A tryptophan in a loop, flanked by aspartates and adjoined by leucine-bearing helices, marked the binding site on the target, an anti-sigma factor antagonist from Nitrospirales. All structures and binding changes reported here were computed from modelled interfaces, and none was measured.

Target sequence: MLAVREHSQHNTKILDLSGCFDANSKLGLEVAILGAKEMGCQHIILNFSDISWIDSLGLGQLFLWYHKMRPHHVHLSIVSPQPTVKDLLESTHLSEIVPIYQSENEALEAHLQSPSS

Starting antibody Fv: VH: EVQLQESGPSLVKPSQTLSLTCSVTGDSITRSAYSWIRKFPGNKLEYMGYINFIGKAYYHPSLKSRISITRDTSKNQYYLQLNSVTTEDTATYYCASMSGAVWGAGTTVTVSS VL: DIVLTQSPATLSVTPGDSVSLSCRASQSVKTFLHWYQQKSHESPRLLIKYADELESGIPSRFSGSGSGTDFTLSINSVETEDFGMYFCQQIRYFPFTFGGGTKLEIK

This is the structural model for those sequences.
Amino acid sequence: MLAVREHSQHNTKILDLSGCFDANSKLGLEVAILGAKEMGCQHIILNFSDISWIDSLGLGQLFLWYHKMRPHHVHLSIVSPQPTVKDLLESTHLSEIVPIYQSENEALEAHLQSPSS
Amino acid sequence: EVQLQESGPSLVKPSQTLSLTCSVTGDSITRSAYSWIRKFPGNKLEYMGYINFIGKAYYHPSLKSRISITRDTSKNQYYLQLNSVTTEDTATYYCASMSGAVWGAGTTVTVSS
Amino acid sequence: DIVLTQSPATLSVTPGDSVSLSCRASQSVKTFLHWYQQKSHESPRLLIKYADELESGIPSRFSGSGSGTDFTLSINSVETEDFGMYFCQQIRYFPFTFGGGTKLEIK
Repeated sequence: MLAVREHSQHNTKILDLSGCFDANSKLGLEVAILGAKEMGCQHIILNFSDISWIDSLGLGQLFLWYHKMRPHHVHLSIVSPQPTVKDLLESTHLSEIVPIYQSENEALEAHLQSPSS
Repeated sequence: EVQLQESGPSLVKPSQTLSLTCSVTGDSITRSAYSWIRKFPGNKLEYMGYINFIGKAYYHPSLKSRISITRDTSKNQYYLQLNSVTTEDTATYYCASMSGAVWGAGTTVTVSS
Repeated sequence: DIVLTQSPATLSVTPGDSVSLSCRASQSVKTFLHWYQQKSHESPRLLIKYADELESGIPSRFSGSGSGTDFTLSINSVETEDFGMYFCQQIRYFPFTFGGGTKLEIK
């Protein structure tokens, strides 16, 4: 089960995710991401520190949300993935479209220094 | 419904390689992660490692020098190899889904000369 | 590796008794802890996931509680089919280690 907890800093929404990232996580993640977009956030940080594993459907949701948010100029980033999860995200090339950082502060700093598109 | 079944020899000689197969039905092994777990005499469970949905494997550090987990997606099977076995490797071996919801029936392997 | 210590090692009870089994982690696993039952000659059966979520098809006399380092599996009014081994497993950090088990046996 994927649990989602939210907090905000400026125009960035931080989603603290916990559990496993599978087919059962689709609705909870969708509600949180769309809610952040509707509030006008331009950056959504997915905190992966409490994600122990991801299946193919969970990975597919990350690609889906990258593509859905791109026309709205809402950027996704991932922070604090565990080593086995990070290896998976890199091996599947998700890290090439959704940047991975070690901490929330690094993701916030990178976003503030980047052009919005 | 997902089902898992172990197969392989019940007796292996010391210093040989233990090779087991897990046959998965009801889902593709390319959609999730799958584990090998063993239970020693005395009812102690050891998590040996897993293979993720893209075929990368991760191993318990104590086994890393002699364990291999691989798969054949065309047969929907994944495999355990454990090299250089000793009598301490005598156990019941289970394949299991990563969630812990589905386990095979287990296969008992005795390492003896 | 995260070490899980289960106590007691053996618990002898009469059917109808209510019992609690303990699992203690060497460092916080938050709520990332599963409980399994294993009867003689069977494979493990998932009872409780994520510390307190009852797995589908498991009787409601089973419940879990705890977070961080201290976890409890409770069985309200033990039935004769409940005797066997009980294991906890942490699923926060690889390797996803098991506790040493508690044997629930008839008094």

Residues were numbered sequentially along each chain, not by an antibody convention. Each mutant was made from and compared with the baseline, the best design up to that point.

Changing light-chain phenylalanine 32 to leucine, in CDR-L1, strengthened predicted binding. Phe32 had packed against target Ser18 and Asp50, whereas leucine kept only Asp50, and light-chain Tyr50 gained a hydrogen bond to the backbone of target Met1. The smaller side chain may have let the light chain settle better against this polar surface. Leu32 was carried forward.

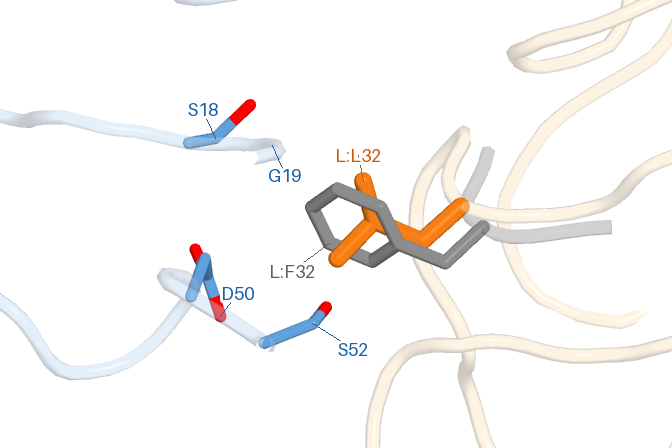
Light-chain phenylalanine 32 (gray, old) to leucine (orange, new), with target Ser18, Gly19, Asp50 and Ser52 in blue. These views use one predicted model apiece and draw its polar contacts as dashes; a bond that most other predictions lack is treated as absent in the text.

Light-chain aspartate 52 to serine, in CDR-L2, also had a positive predicted effect. Neither residue touched the target consistently, and the new hydrogen bond to target Met1 disappeared, so the contacts did not explain the gain. Removing a negative charge may have suited the aspartate-rich site. Ser52 joined the baseline.

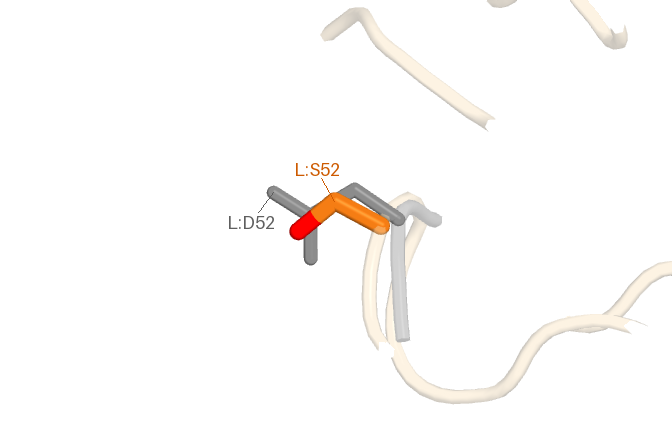
Light-chain aspartate 52 to serine, with no target residue close enough to be drawn.

Heavy-chain tyrosine 58 to histidine, in CDR-H2, underperformed in silico and was dropped. Histidine still packed against target Thr84 but lost the hydrogen bond to target Asp87, probably because it lacked the reach of the tyrosine hydroxyl. Light-chain Lys30 also came close to the like charge of target Arg5.

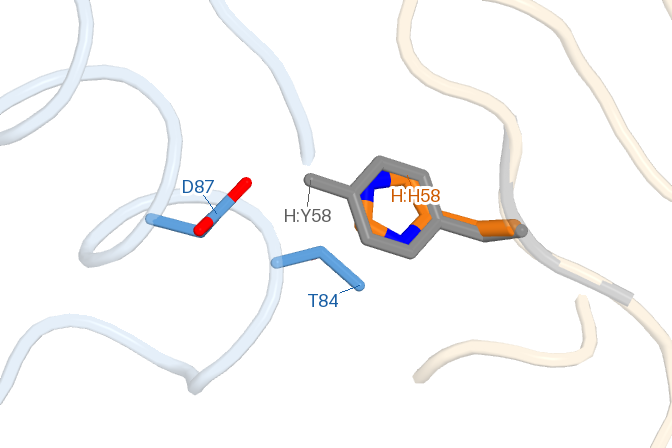
Heavy-chain tyrosine 58 to histidine, beside target Thr84 and Asp87.

With heavy-chain tyrosine 50 to phenylalanine and tyrosine 58 to arginine together, predicted binding was far weaker. The tyrosines had formed hydrogen bonds to target Thr84 and Asp87, respectively. The mutant could not be placed reliably on the target, so its contacts were unknown. Losing the hydroxyls was a plausible cause, but neither substitution was tested alone, and both were discarded.

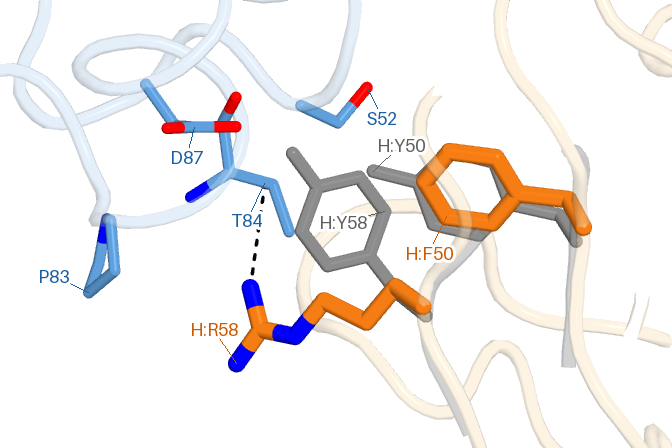
Heavy-chain tyrosine 50 to phenylalanine and tyrosine 58 to arginine, with target Ser52, Pro83, Thr84 and Asp87.

Heavy-chain phenylalanine 53 to isoleucine, in CDR-H2, left predicted binding essentially unchanged. The ring had lain against target Ile54, Asp55, Ser56, Leu59 and Leu88, and isoleucine retained all but Ile54. This largely hydrophobic patch apparently accepted an aliphatic side chain as well as an aromatic one. The baseline kept Phe53.

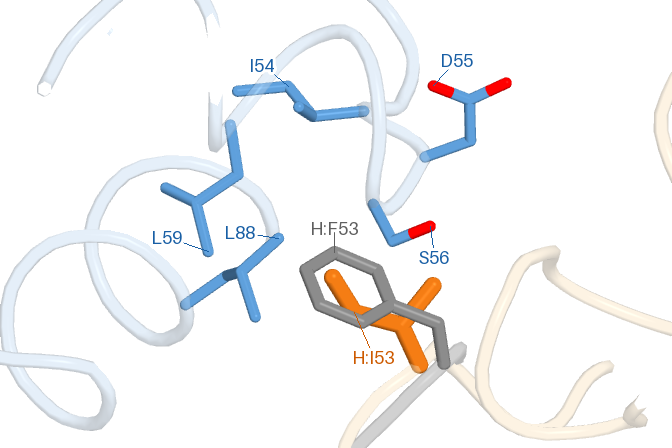
Heavy-chain phenylalanine 53 to isoleucine, among target Ile54, Asp55, Ser56, Leu59 and Leu88.

Heavy-chain phenylalanine 53 to tyrosine was predicted to weaken binding and was not adopted. Tyrosine touched the same target residues, so the contacts alone did not account for the loss. Its hydroxyl gained no hydrogen bond to the target and may have been costly to accommodate near the leucines.

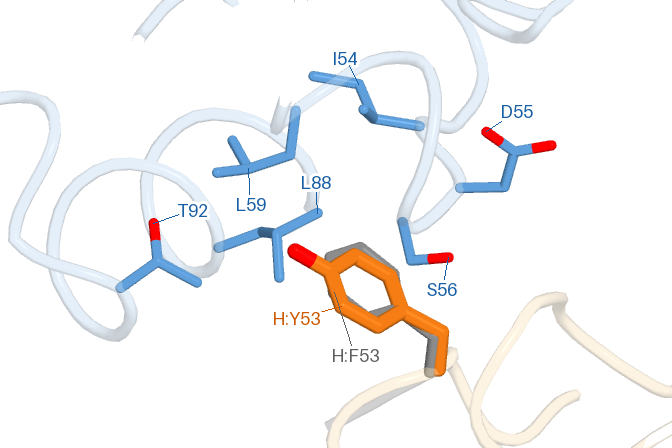
Heavy-chain phenylalanine 53 to tyrosine, among target Ile54, Asp55, Ser56, Leu59, Leu88 and Thr92.

The mutant combining heavy-chain alanine 33 to asparagine, in CDR-H1, and glycine 100 to serine, in CDR-H3, outperformed the baseline in silico. Ala33 had packed against target Trp53, whereas the asparagine amide formed a hydrogen bond to the backbone of target Ile54. Light-chain Ile91 and Phe96 now packed against the tryptophan. Position 100 made no lasting contact in either form, which suggested Asn33 as the contributor without isolating it. Both substitutions were carried forward.

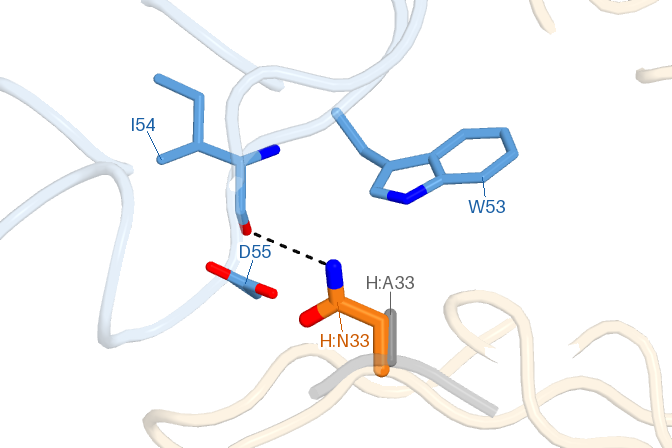
Heavy-chain alanine 33 to asparagine, beside target Trp53, Ile54 and Asp55.

Heavy-chain lysine 56 to glycine, in CDR-H2, with light-chain arginine 92 to histidine, in CDR-L3, had a neutral predicted effect. Glycine gave up the salt bridge to target Asp87 and the hydrogen bond to target Ser91. Histidine replaced the salt bridge to target Asp50 with a hydrogen bond and packing, while its backbone still bonded to target Gln82. The salt bridges thus seemed dispensable, although the substitutions could have offset each other. Neither was kept.

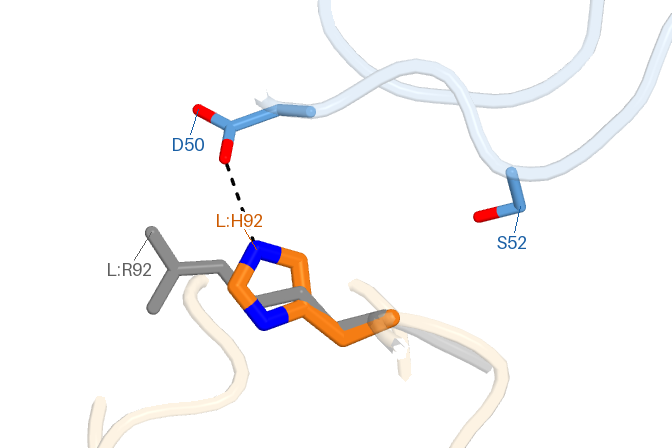
Light-chain arginine 92 to histidine, beside target Asp50 and Ser52.

Predicted binding was weaker with heavy-chain asparagine 52 to histidine, in CDR-H2, and light-chain tyrosine 93 to lysine, in CDR-L3. Histidine packed against target Leu88, which asparagine had only grazed, while lysine lost most of the tyrosine's contact with target Gln82. Among other shifts, heavy-chain Phe53 lost contact with target Ile54. The bulkier histidine may have crowded its neighbour, but the cause was not isolated, and the pair was dropped.

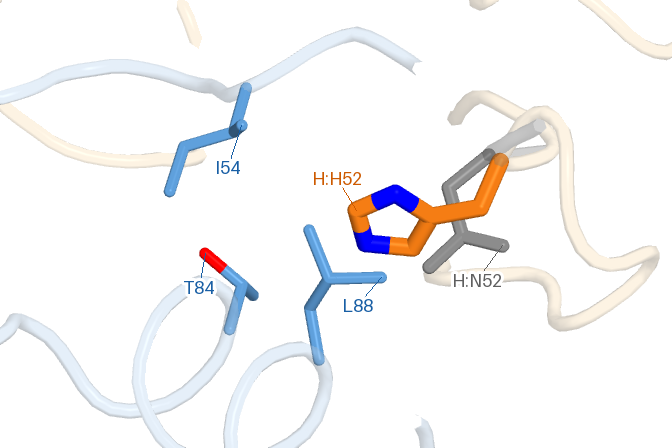
Heavy-chain asparagine 52 to histidine, near target Ile54, Thr84 and Leu88.

Light-chain lysine 30 to serine, in CDR-L1, with light-chain phenylalanine 94 to tyrosine, in CDR-L3, performed about as well as the baseline in silico and was not retained. Serine gave up the salt bridge to target Asp50 and merely brushed target Ser18, and either ring at position 94 made only marginal contact with target Gln82. A new hydrogen bond from heavy-chain Ser99 to target Asp55 may have compensated, or the salt bridge may have contributed little.

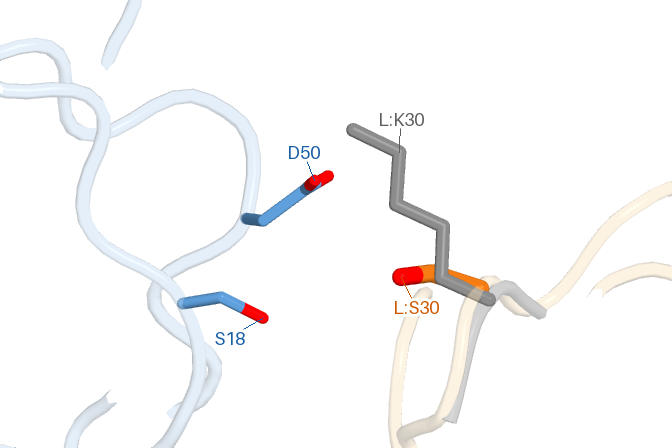
Light-chain lysine 30 to serine, near target Ser18 and Asp50.

Heavy-chain serine 32 to aspartate, in CDR-H1, made no clear difference to predicted binding. It placed a like charge beside target Asp55, which serine had scarcely contacted. Heavy-chain Ser99 gained hydrogen bonds to target Trp53 and Asp55, possibly balancing the repulsion. The baseline stood.

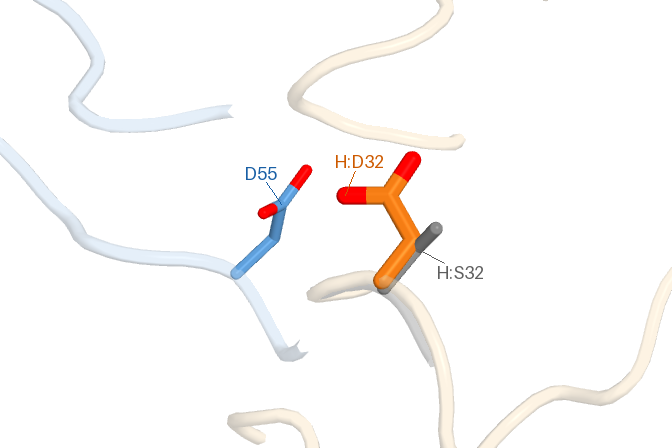
Heavy-chain serine 32 to aspartate, beside target Asp55.

For heavy-chain arginine 31 to lysine, also in CDR-H1, the predicted effect was neutral. Both residues bonded to target Ser56 through their backbone, which probably explained why exchanging one basic side chain for another mattered little. Arg31 stayed.

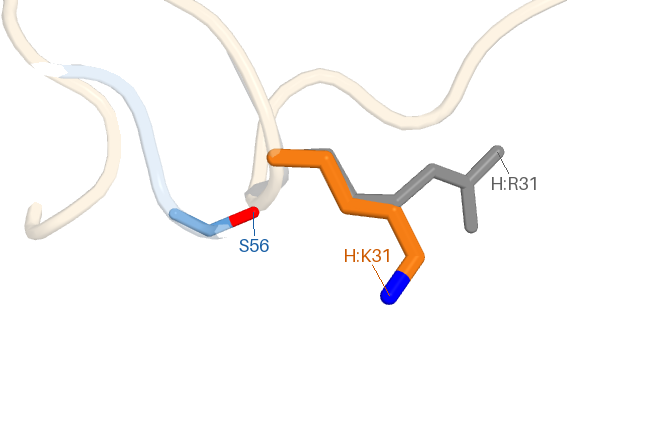
Heavy-chain arginine 31 to lysine, beside target Ser56.

Heavy-chain asparagine 33 to aspartate with heavy-chain alanine 101 to serine, in CDR-H3, had a negative predicted effect. Aspartate lost the hydrogen bond to the backbone of target Ile54, and light-chain Ile91 and Phe96 no longer packed against target Trp53. Position 101 had no stable contact before or after. The likelier cause was therefore the aspartate, which lacks the amide donor and brought a negative charge toward target Asp55, though it was not tested alone. Both substitutions were discarded.

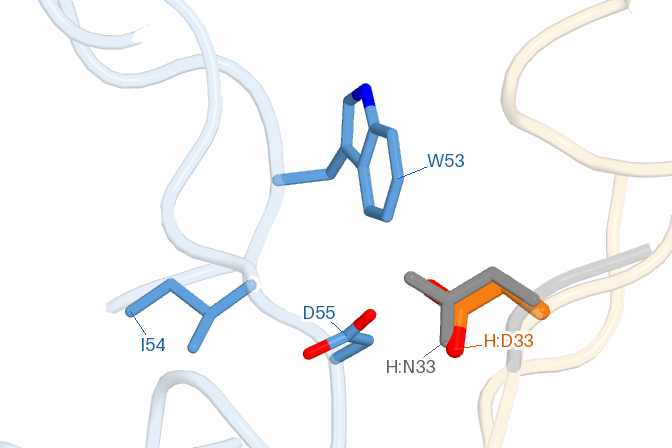
Heavy-chain asparagine 33 to aspartate, beside target Trp53, Ile54 and Asp55.

Heavy-chain phenylalanine 53 to glutamate, paired with light-chain phenylalanine 96 to tyrosine in CDR-L3, underperformed in silico and was set aside. Glutamate retained contact only with target Asp55 and Leu88, and heavy-chain Lys56 lost its hydrogen bond to target Ser91. Tyr96 kept its packing against target Ser52 and Trp53 and added a hydrogen bond to the Ser52 backbone. A carboxylate in a hydrophobic patch, next to an aspartate, was the more plausible liability.

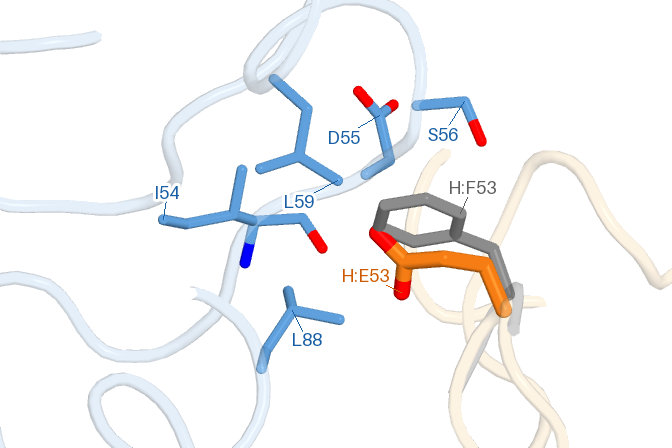
Heavy-chain phenylalanine 53 to glutamate, among target Ile54, Asp55, Ser56, Leu59 and Leu88.

Heavy-chain phenylalanine 53 to tyrosine, repeated on the baseline containing Asn33 and Ser100, again weakened predicted binding and was dropped. This time the ring lost contact with target Ile54. Isoleucine had lost that contact without penalty, so the hydroxyl remained the better explanation.

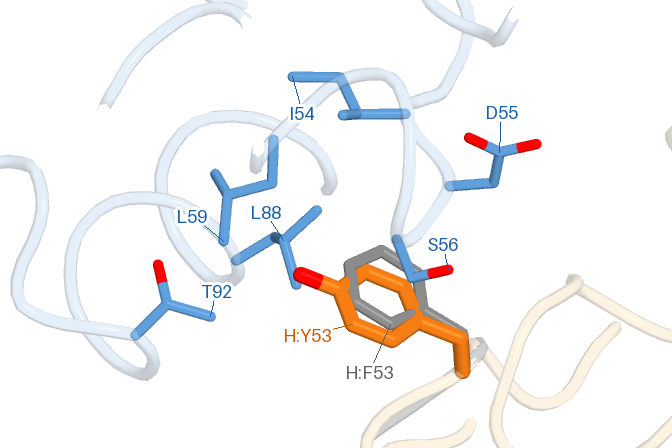
Heavy-chain phenylalanine 53 to tyrosine, with target Ile54, Asp55, Ser56, Leu59, Leu88 and Thr92.

Light-chain tyrosine 93 to proline left predicted binding about level and was not adopted. Proline gave up most of the packing against target Gln82, but the backbone of light-chain Phe94 gained a hydrogen bond to that residue. CDR-L3 apparently could engage Gln82 without a ring at position 93.

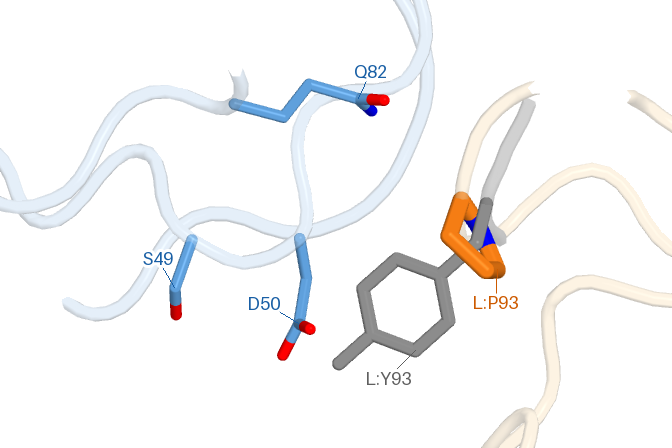
Light-chain tyrosine 93 to proline, near target Ser49, Asp50 and Gln82.

The best design overall carried light-chain Leu32 and Ser52 and heavy-chain Asn33 and Ser100. Its predicted binding was far stronger than that of the starting antibody, and its interface was modelled with confidence.

Final design: VH: EVQLQESGPSLVKPSQTLSLTCSVTGDSITRSNYSWIRKFPGNKLEYMGYINFIGKAYYHPSLKSRISITRDTSKNQYYLQLNSVTTEDTATYYCASMSSAVWGAGTTVTVSS VL: DIVLTQSPATLSVTPGDSVSLSCRASQSVKTLLHWYQQKSHESPRLLIKYASELESGIPSRFSGSGSGTDFTLSINSVETEDFGMYFCQQIRYFPFTFGGGTKLEIK

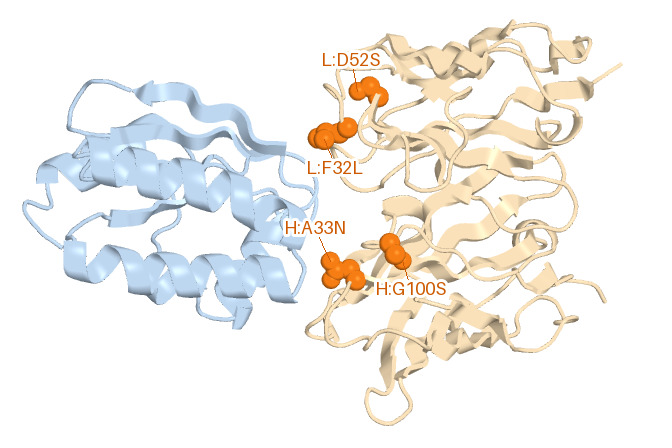
The final complex, with the target in pale blue, the antibody in pale orange and the side chains that differ from the start as orange spheres.

The predictions favored a nonpolar side chain, phenylalanine or isoleucine, at heavy-chain position 53 against target Leu59 and Leu88. They favored tyrosines at heavy-chain positions 50 and 58, bonded to target Thr84 and Asp87. Around the central tryptophan, the preferred arrangement had a neutral amide at heavy-chain position 33 bonded to the target Ile54 backbone, with light-chain Ile91 and Phe96 packed against target Trp53. In the light chain, leucine was preferred to phenylalanine at position 32, and serine to aspartate at position 52. The peripheral salt bridges appeared replaceable. The predictions argued against tyrosine at heavy-chain position 53, histidine at heavy-chain position 58 and replacing heavy-chain Tyr50 and Tyr58 together, and, less directly, against acidic side chains at heavy-chain positions 33 and 53.